# Antibody Fv mutations against a Haloarculaceae carrier domain-containing protein

The target is a carrier domain-containing protein from Haloarculaceae.

Target sequence: MQSTAADQIESIISNRLHVEESGFDDETVITGEKLDAESLDIVEIAEAIDGELGVYLTVDDIEEMQTVGDLKSFVASELEGN

Starting Fv, numbered sequentially along each chain: VH: QVQLQESGPGLVKPSETLSLTCTVSGFSFSNHAWSWIRQPPGKGLEWIGYIDYDGNSDFHSPLKSRVTISVDTSKNQFSLKLSSVTAADTAVYYCAKLLYRVSPSGLDIVGVDYWGQGTLVTVSS VL: DIQMTQSPSSLSASVGDRVTITCRASENINNNLAWYQQKQGKAPKLLLYAAKRLADGVPSRFSGSGSGTDYTLTISSLQPEDFATYFCQHGGSGPLTFGQGTKLEIK

A model of the two together, with the target as the first chain:
Amino acid sequence: MQSTAADQIESIISNRLHVEESGFDDETVITGEKLDAESLDIVEIAEAIDGELGVYLTVDDIEEMQTVGDLKSFVASELEGN
Amino acid sequence: QVQLQESGPGLVKPSETLSLTCTVSGFSFSNHAWSWIRQPPGKGLEWIGYIDYDGNSDFHSPLKSRVTISVDTSKNQFSLKLSSVTAADTAVYYCAKLLYRVSPSGLDIVGVDYWGQGTLVTVSS
Amino acid sequence: DIQMTQSPSSLSASVGDRVTITCRASENINNNLAWYQQKQGKAPKLLLYAAKRLADGVPSRFSGSGSGTDYTLTISSLQPEDFATYFCQHGGSGPLTFGQGTKLEIK
């Protein structure tokens, strides 16, 4: 059984923000009350995604995202586009 | 839609200052980084420098002592001044929007997503 | 400064051909490589960045590959509008460095 990119993103968020995976879902706002990510947290999550999944996130990409689901969809699209 | 447009004199005398302005429309000026790039006729592209919305800047080191880049956010404009020009400064000058990725070390430039149409500046007596 | 070396410097091809252009960096650039198309008398246009990521509005016949120091732009089936000069570029923390270009001409 192979870990999905979506599972890896949830793990990255959980580990960086110290929130159990049961504490958020695809509709959860990354900077909202549940996850409370700040600018440095977002940078570190983006760095982990690049390192683990090989997906670059630009500032323009981040400005278009709000939720955990937005991040998962973007990364999945980038991984399948090549 | 995003548009960048260079303006300024097309002819500059040697030893004088080359001065160009870029007007940005169709896009928020804030939260982005802006650059000047030039291309001598029939030759390759040369980066001049950039400025970001916070006023952080960096310049191509051979040009650094002669280059100023500034912003006017109220007009959605940024500008280039290149002092003490010679014939070697004759080129098409482009203003540009930078793409950069999120990085703990700050600005990590990945490319240029929007270019102005370019303006030829000739340095001649 | 990181140097970007393109090959070939020029290339002749026919409509429908598969075309490849290569770019070599003087050191590992960790996939931070962009490709541009420039038609005579026009500004460059971004085709790809991050080595493989297609820019908005760019046809899918353009693709990028490579890693480390060696990168390739591929046009899978050449169209009449693809005759132009192509540049690679690396940015990072600066300076931005461009390859010297590859001129793609009609055969």

All structures and outcomes here are computed predictions, not measurements.

## Glutamate in place of VH Ser103

Here glutamate is examined at position 103 of CDR-H3, and predicted binding is essentially unaffected. Serine grazes target Val43, whereas glutamate grazes target Glu47, and neighbouring VH Pro104 stops packing on Glu47. Contact this slight may explain why the like charge is tolerated. Serine stays.

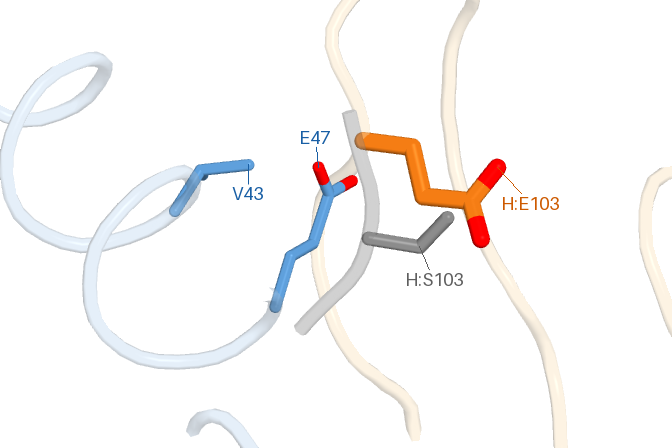
Glutamate in place of VH Ser103 near target Val43 and Glu47, with the old side chain gray, the new one orange and target residues blue. Each close-up shows one of several predicted models, with close polar atoms joined by dashes; the description keeps to bonds found in a majority of the models.

## Serine in place of VL Asn32

The likely effect of serine at this CDR-L1 position is that binding gets neither stronger nor weaker. Asparagine only brushes target Tyr56, and the shorter serine makes no lasting contact, so that touch seems to contribute little. The working design is unchanged.

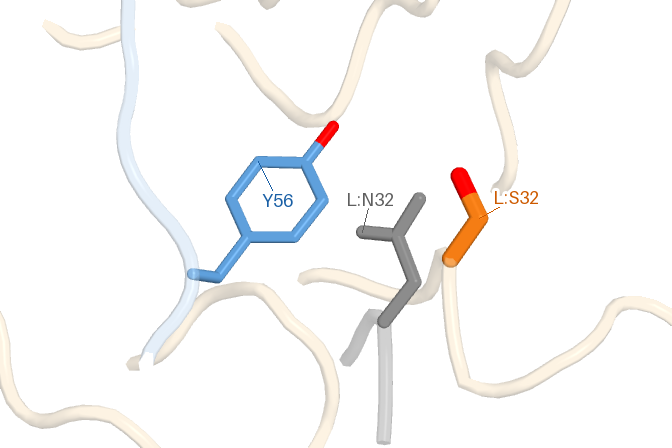
Serine in place of VL Asn32, with target Tyr56.

## Threonine in place of VH Arg101

For threonine at this CDR-H3 position, the predicted outcome is a loss of affinity. Arginine forms a salt bridge with target Asp50 and packs against target Tyr56. The variant cannot be placed reliably on the target, plausibly because threonine has neither the charge nor the reach for those interactions. Arginine stays.

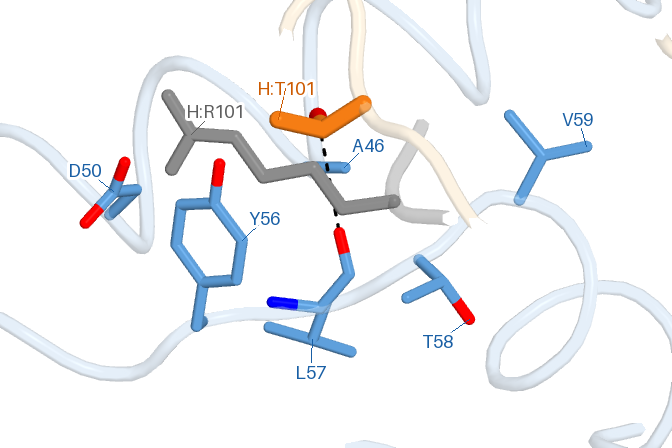
Threonine in place of VH Arg101, with target residues including Asp50 and Tyr56.

## Valine in place of VL Ala50

The modelled affinity conferred by valine in CDR-L2 far exceeds that of the working design. Both residues pack on target Tyr56, while VH Pro104 loses its packing on target Glu47. Valine's extra methyl groups may fit the aromatic ring more snugly, although the contacts alone do not explain so large a gain. VL Val50 is carried forward.

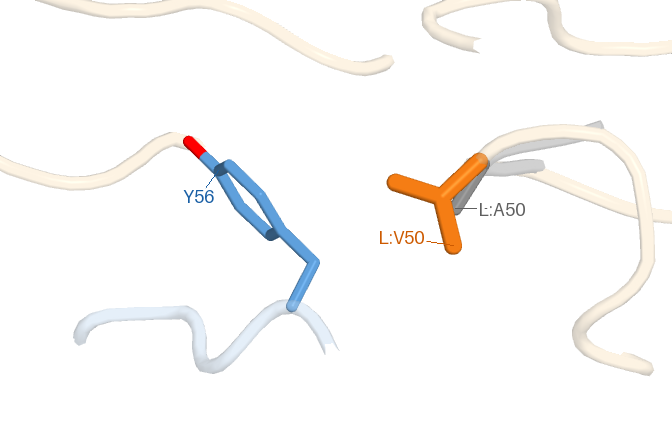
Valine in place of VL Ala50, with target Tyr56.

## Leucine in place of VH Val102, arginine in place of VL Lys52, phenylalanine in place of VL Arg53

Here three mutations are examined together, and predicted binding is greatly diminished. In the working design, Val102 lightly touches target Val43 and Val59, and Lys52 grazes target Asn82. Arg53, in CDR-L2, forms salt bridges with target Asp61 and Glu78, hydrogen-bonds to the Tyr56 backbone and packs on Phe74 and Glu78.

The variant has no dependable binding mode. Phenylalanine cannot supply Arg53's polar interactions, which makes it a suspect, but its effect is not isolated. None of the three is kept.

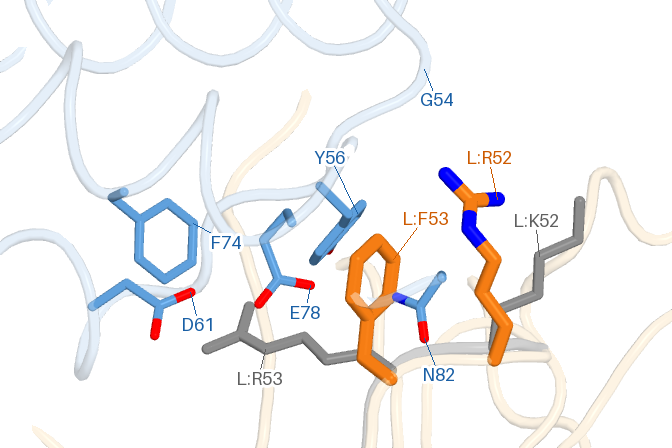
Phenylalanine in place of VL Arg53 and arginine in place of VL Lys52, laid onto the earlier pose near target Asp61, Phe74, Glu78 and Asn82.

## Lysine in place of VH His32, methionine in place of VH Val102, tyrosine in place of VH Asp108

The likely effect of this combination is that binding gets much weaker. His32 in CDR-H1 skims target Asp60 and Glu63, and Val102 skims target Val43 and Val59. Asp108 in CDR-H3 is more engaged, packing on target Tyr56 and hydrogen-bonding to it through both backbone and side chain.

The variant's placement is uncertain. A bulky tyrosine could disrupt the arrangement at 108, though either companion may contribute. All three are dropped.

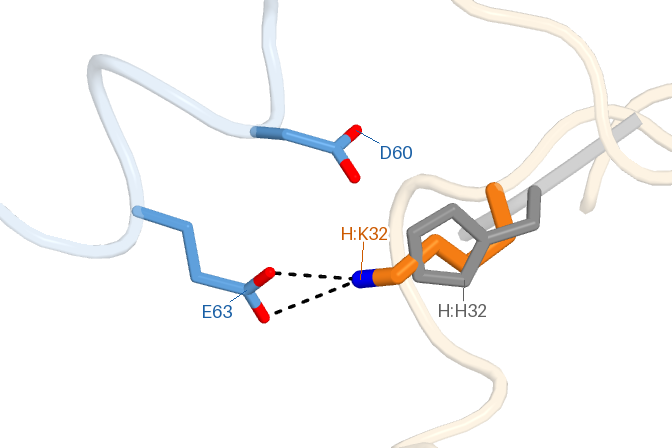
Lysine in place of VH His32, with target Asp60 and Glu63.

## Tryptophan in place of VH Arg101

For tryptophan at 101, the predicted outcome is a large loss of affinity. In the working design, arginine pairs with target Asp50, hydrogen-bonds to the target Ala46 backbone, and holds target Tyr56 through packing and a bond from its own backbone. No trustworthy complex emerges with tryptophan, suggesting that bulk cannot stand in for a flexible, charged side chain. Arginine remains.

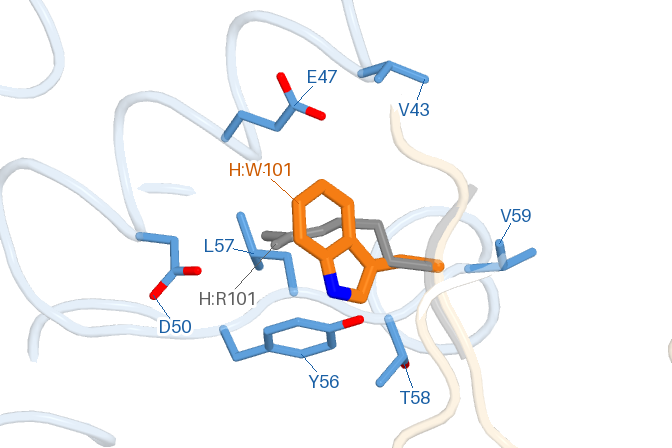
Tryptophan in place of VH Arg101, laid onto the earlier pose near target Asp50 and Tyr56.

## Tyrosine in place of VH Asn31, isoleucine in place of VH Arg101, lysine in place of VL Arg53

The modelled affinity conferred by these mutations falls far short of the working design's. Asn31 in CDR-H1 only brushes target Val59 and Glu63, but the two arginines make salt bridges to target Asp50, Asp61 and Glu78. The variant finds no convincing orientation. Removing the charge at 101 fits the earlier losses there, although blame cannot be divided among the three. None is retained.

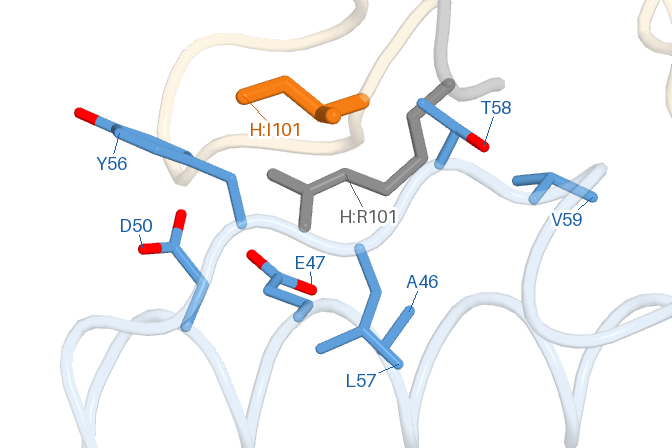
Isoleucine in place of VH Arg101, with target residues including Ala46, Asp50 and Tyr56.

## Threonine in place of VH Ser103

Here threonine is examined at 103, and predicted binding is enhanced. Like serine, it only grazes target Val43 and Glu47, so the contacts do not explain the gain. Its branched side chain might steady CDR-H3. VH Thr103 joins the working design.

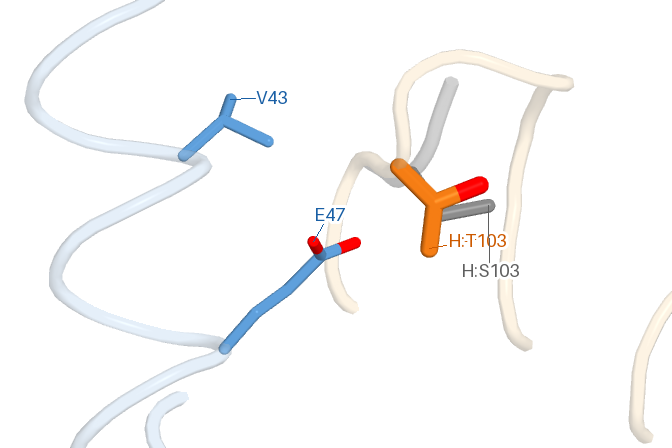
Threonine in place of VH Ser103, with target Val43 and Glu47.

## Leucine in place of VH Phe29, leucine in place of VH Pro104, glutamate in place of VL Asn32

The likely effect of these three mutations is that binding gets stronger. Pro104 in CDR-H3 skims target Val43 and Glu47, whereas leucine packs on Leu40 in the same helical stretch. Position 29 in CDR-H1 makes no lasting target contact before or after, and VL Glu32 gains a faint touch on target Tyr56.

The new hydrophobic packing is a plausible cause, but no variant separates it from the other changes. All three are carried forward.

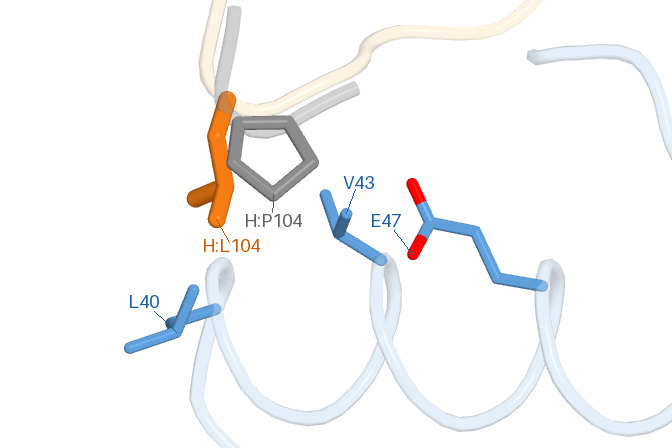
Leucine in place of VH Pro104, with target Leu40, Val43 and Glu47.

## Arginine in place of VL Lys52

For arginine alone at this CDR-L2 position, the predicted outcome is no appreciable change in affinity. Both side chains are positive and merely graze target Asn82. This suggests that the earlier loss involving Arg52 came from its companions, VH Leu102 or VL Phe53. Lysine stays.

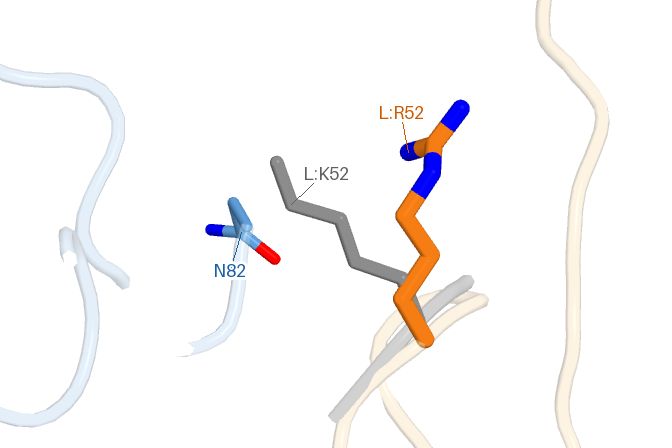
Arginine in place of VL Lys52, with target Asn82.

## Lysine in place of VH Thr103, tyrosine in place of VH Val110, lysine in place of VL Arg53

The modelled affinity conferred by this set trails that of the working design by a wide margin. Lys103 packs on target Glu47, which threonine only grazed. Tyr110 in CDR-H3 keeps valine's contact with target Tyr56 and adds Thr58, which VH Leu99 now also packs against. VL Lys53 trades arginine's Asp61 salt bridge and Phe74 packing for a bridge to target Glu78.

Meanwhile, VH Arg101 and Asp108 lose their backbone hydrogen bonds to target Tyr56, and Arg101 stops packing on it. The added contacts apparently cannot offset those lost. The set is discarded.

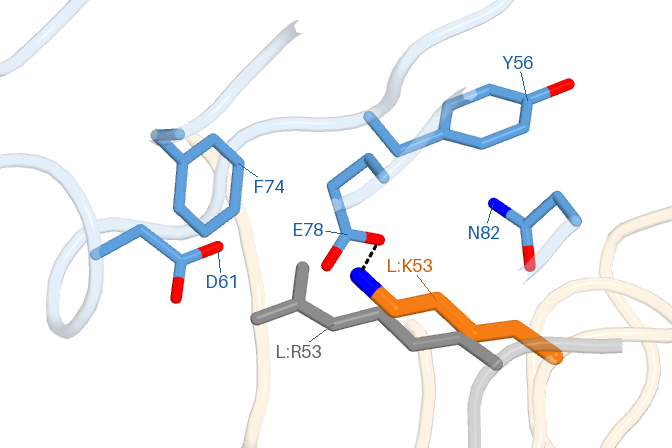
Lysine in place of VL Arg53, with target Asp61, Phe74 and Glu78.

## Aspartate in place of VH Phe27, methionine in place of VH Arg101, isoleucine in place of VH Val110

Here these mutations are examined jointly, and predicted binding is sharply diminished. Phe27 in CDR-H1 lies lightly against target Asp60 and Glu63, Arg101 pairs with target Asp50, and Val110 packs on target Tyr56. The resulting complex is too uncertain to interpret. Aspartate may be repelled by its acidic neighbours and methionine cannot form a salt bridge, but neither effect is isolated. The working design stands.

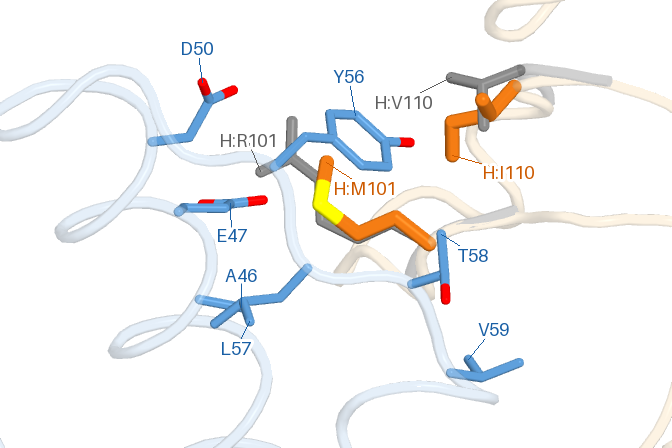
Methionine in place of VH Arg101 and isoleucine in place of VH Val110, laid onto the earlier pose near target Asp50 and Tyr56.

## Glycine in place of VH Asp108

The likely effect of glycine at 108 is that binding gets much weaker. Aspartate hydrogen-bonds to target Tyr56 through its side chain and backbone, whereas glycine holds no stable contact. VH Arg101 also loses its backbone bond to Tyr56, suggesting that Asp108 helps organise the loop around that residue. Aspartate is retained.

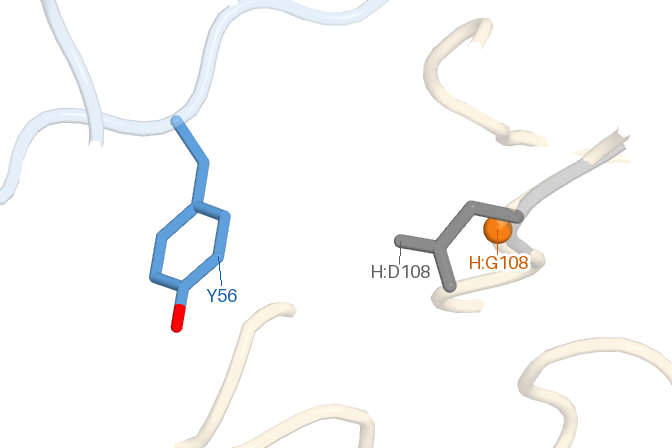
Glycine in place of VH Asp108, with target Tyr56.

## Asparagine in place of VH Phe27, methionine in place of VH Arg101, leucine in place of VH Val102

For this trio, the predicted outcome is a large loss of affinity. Met101 packs on target Ala46, Tyr56 and Leu57 but lacks arginine's Asp50 salt bridge and backbone bond to Tyr56. Asn27 loses the light touch on target Asp60 and Glu63, and Leu102 packs on target Val43 as valine did.

VH Leu104 gains packing on target Glu44 and Glu47 and a backbone hydrogen bond to Glu47. The extra packing seems a poor exchange for Arg101's polar contacts, though the other mutations may matter too. None is kept.

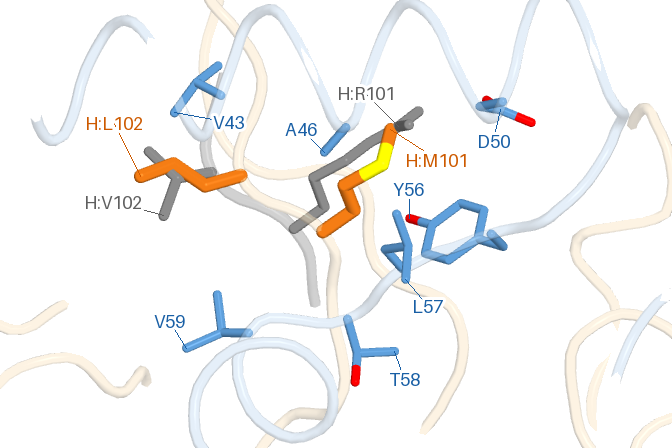
Methionine in place of VH Arg101 and leucine in place of VH Val102, with target Val43, Ala46, Asp50, Tyr56 and Leu57.

## Arginine in place of VH Phe27

The modelled affinity conferred by arginine at 27 roughly equals that of the working design. It forms salt bridges with target Asp60 and Glu63, which phenylalanine only brushed. The cost of removing water from these charges may cancel the benefit of pairing them. Phenylalanine stays.

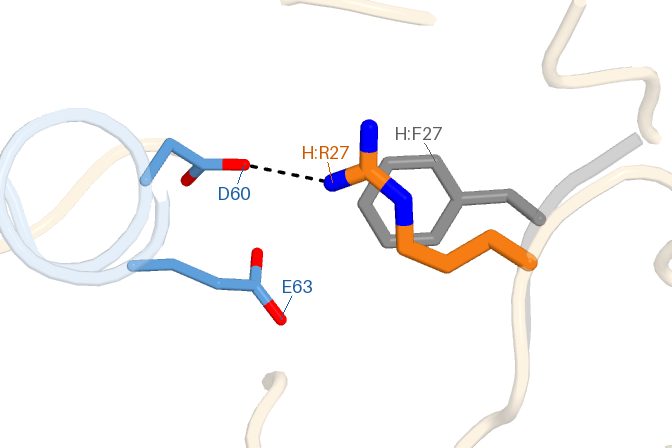
Arginine in place of VH Phe27, with target Asp60 and Glu63.

## Tyrosine in place of VH Arg101

Here tyrosine is examined at 101, and predicted binding is strongly diminished. Arginine's contacts with target Asp50 and Tyr56 give way to a poorly defined complex. Like every other replacement tried here, tyrosine is uncharged, which points to the Asp50 salt bridge as a likely requirement. Arginine stays.

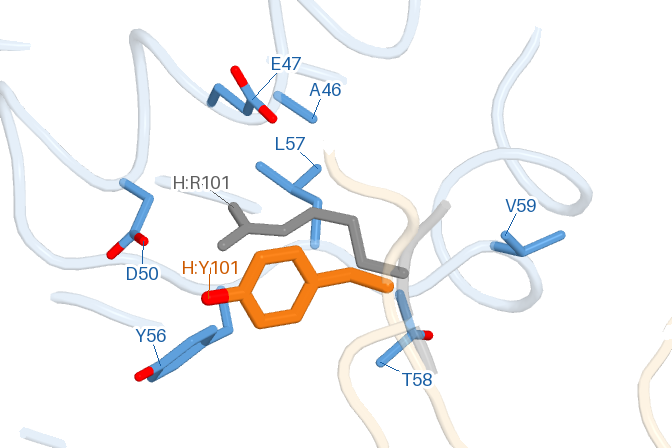
Tyrosine in place of VH Arg101, with target residues including Asp50 and Tyr56.

## Tryptophan in place of VH Tyr100, phenylalanine in place of VL Tyr49, asparagine in place of VL Lys52

The likely effect of these mutations is that binding gets weaker. Trp100 in CDR-H3 preserves tyrosine's packing and backbone-to-backbone hydrogen bond with target Val59. Framework position 49 still grazes target Thr58, and position 52 still grazes target Asn82.

Elsewhere, VH Leu104 gains packing on target Glu44 and Glu47 and a backbone bond to Glu47, while VH Arg101 loses its backbone bond to target Tyr56. A shift in CDR-H3 may be responsible, though it cannot be traced to one mutation. The set is not adopted.

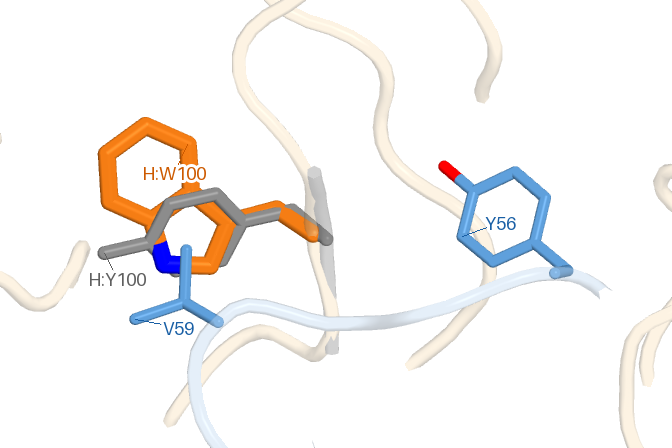
Tryptophan in place of VH Tyr100, with target Tyr56 and Val59.

## The final design and what the target wants

The best design carries VH Leu29, Thr103 and Leu104 with VL Glu32 and Val50. Its predicted binding is far stronger than that of the starting Fv, and its interface is modelled with confidence.

Final sequence: VH: QVQLQESGPGLVKPSETLSLTCTVSGFSLSNHAWSWIRQPPGKGLEWIGYIDYDGNSDFHSPLKSRVTISVDTSKNQFSLKLSSVTAADTAVYYCAKLLYRVTLSGLDIVGVDYWGQGTLVTVSS VL: DIQMTQSPSSLSASVGDRVTITCRASENINNELAWYQQKQGKAPKLLLYVAKRLADGVPSRFSGSGSGTDYTLTISSLQPEDFATYFCQHGGSGPLTFGQGTKLEIK

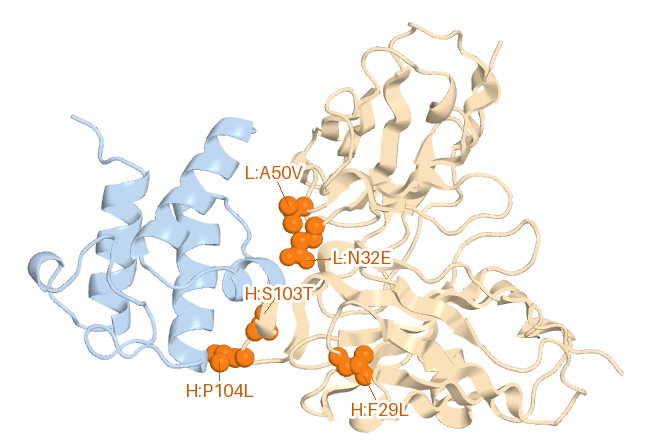
The final complex, with the target pale blue, the binder pale orange and side chains that differ from the start as orange spheres.

The predictions favor a binder that surrounds the target's loop residue Tyr56. That means valine at VL 50 and VH 110 for packing, aspartate at VH 108 for hydrogen bonding, and arginine at VH 101, which both holds Tyr56 and pairs with target Asp50.

Around this core, the favored design meets target acids with VH Lys97 at Asp60, VH His32 at Glu63 and VL Arg53 at Asp61, with Arg53 also packing on Phe74. Hydrophobic target residues take VH Tyr100 at Val59, Val102 at Val43 and Leu104 at Leu40, and threonine is preferred at VH 103. These assignments are less certain, since apart from 103 none of these positions is varied alone. VH Asp113 remains close to the like charge of target Asp60, and its cost is untested.

The predictions argue against uncharged residues at VH 101, glycine at VH 108, and changes that break Arg101's backbone bond to Tyr56. Replacing VL Arg53 also looks risky, though it is only tried in combinations. Extra peripheral salt bridges or packing bring no assured gain, so the modelled contacts around Tyr56 and Asp50 come first.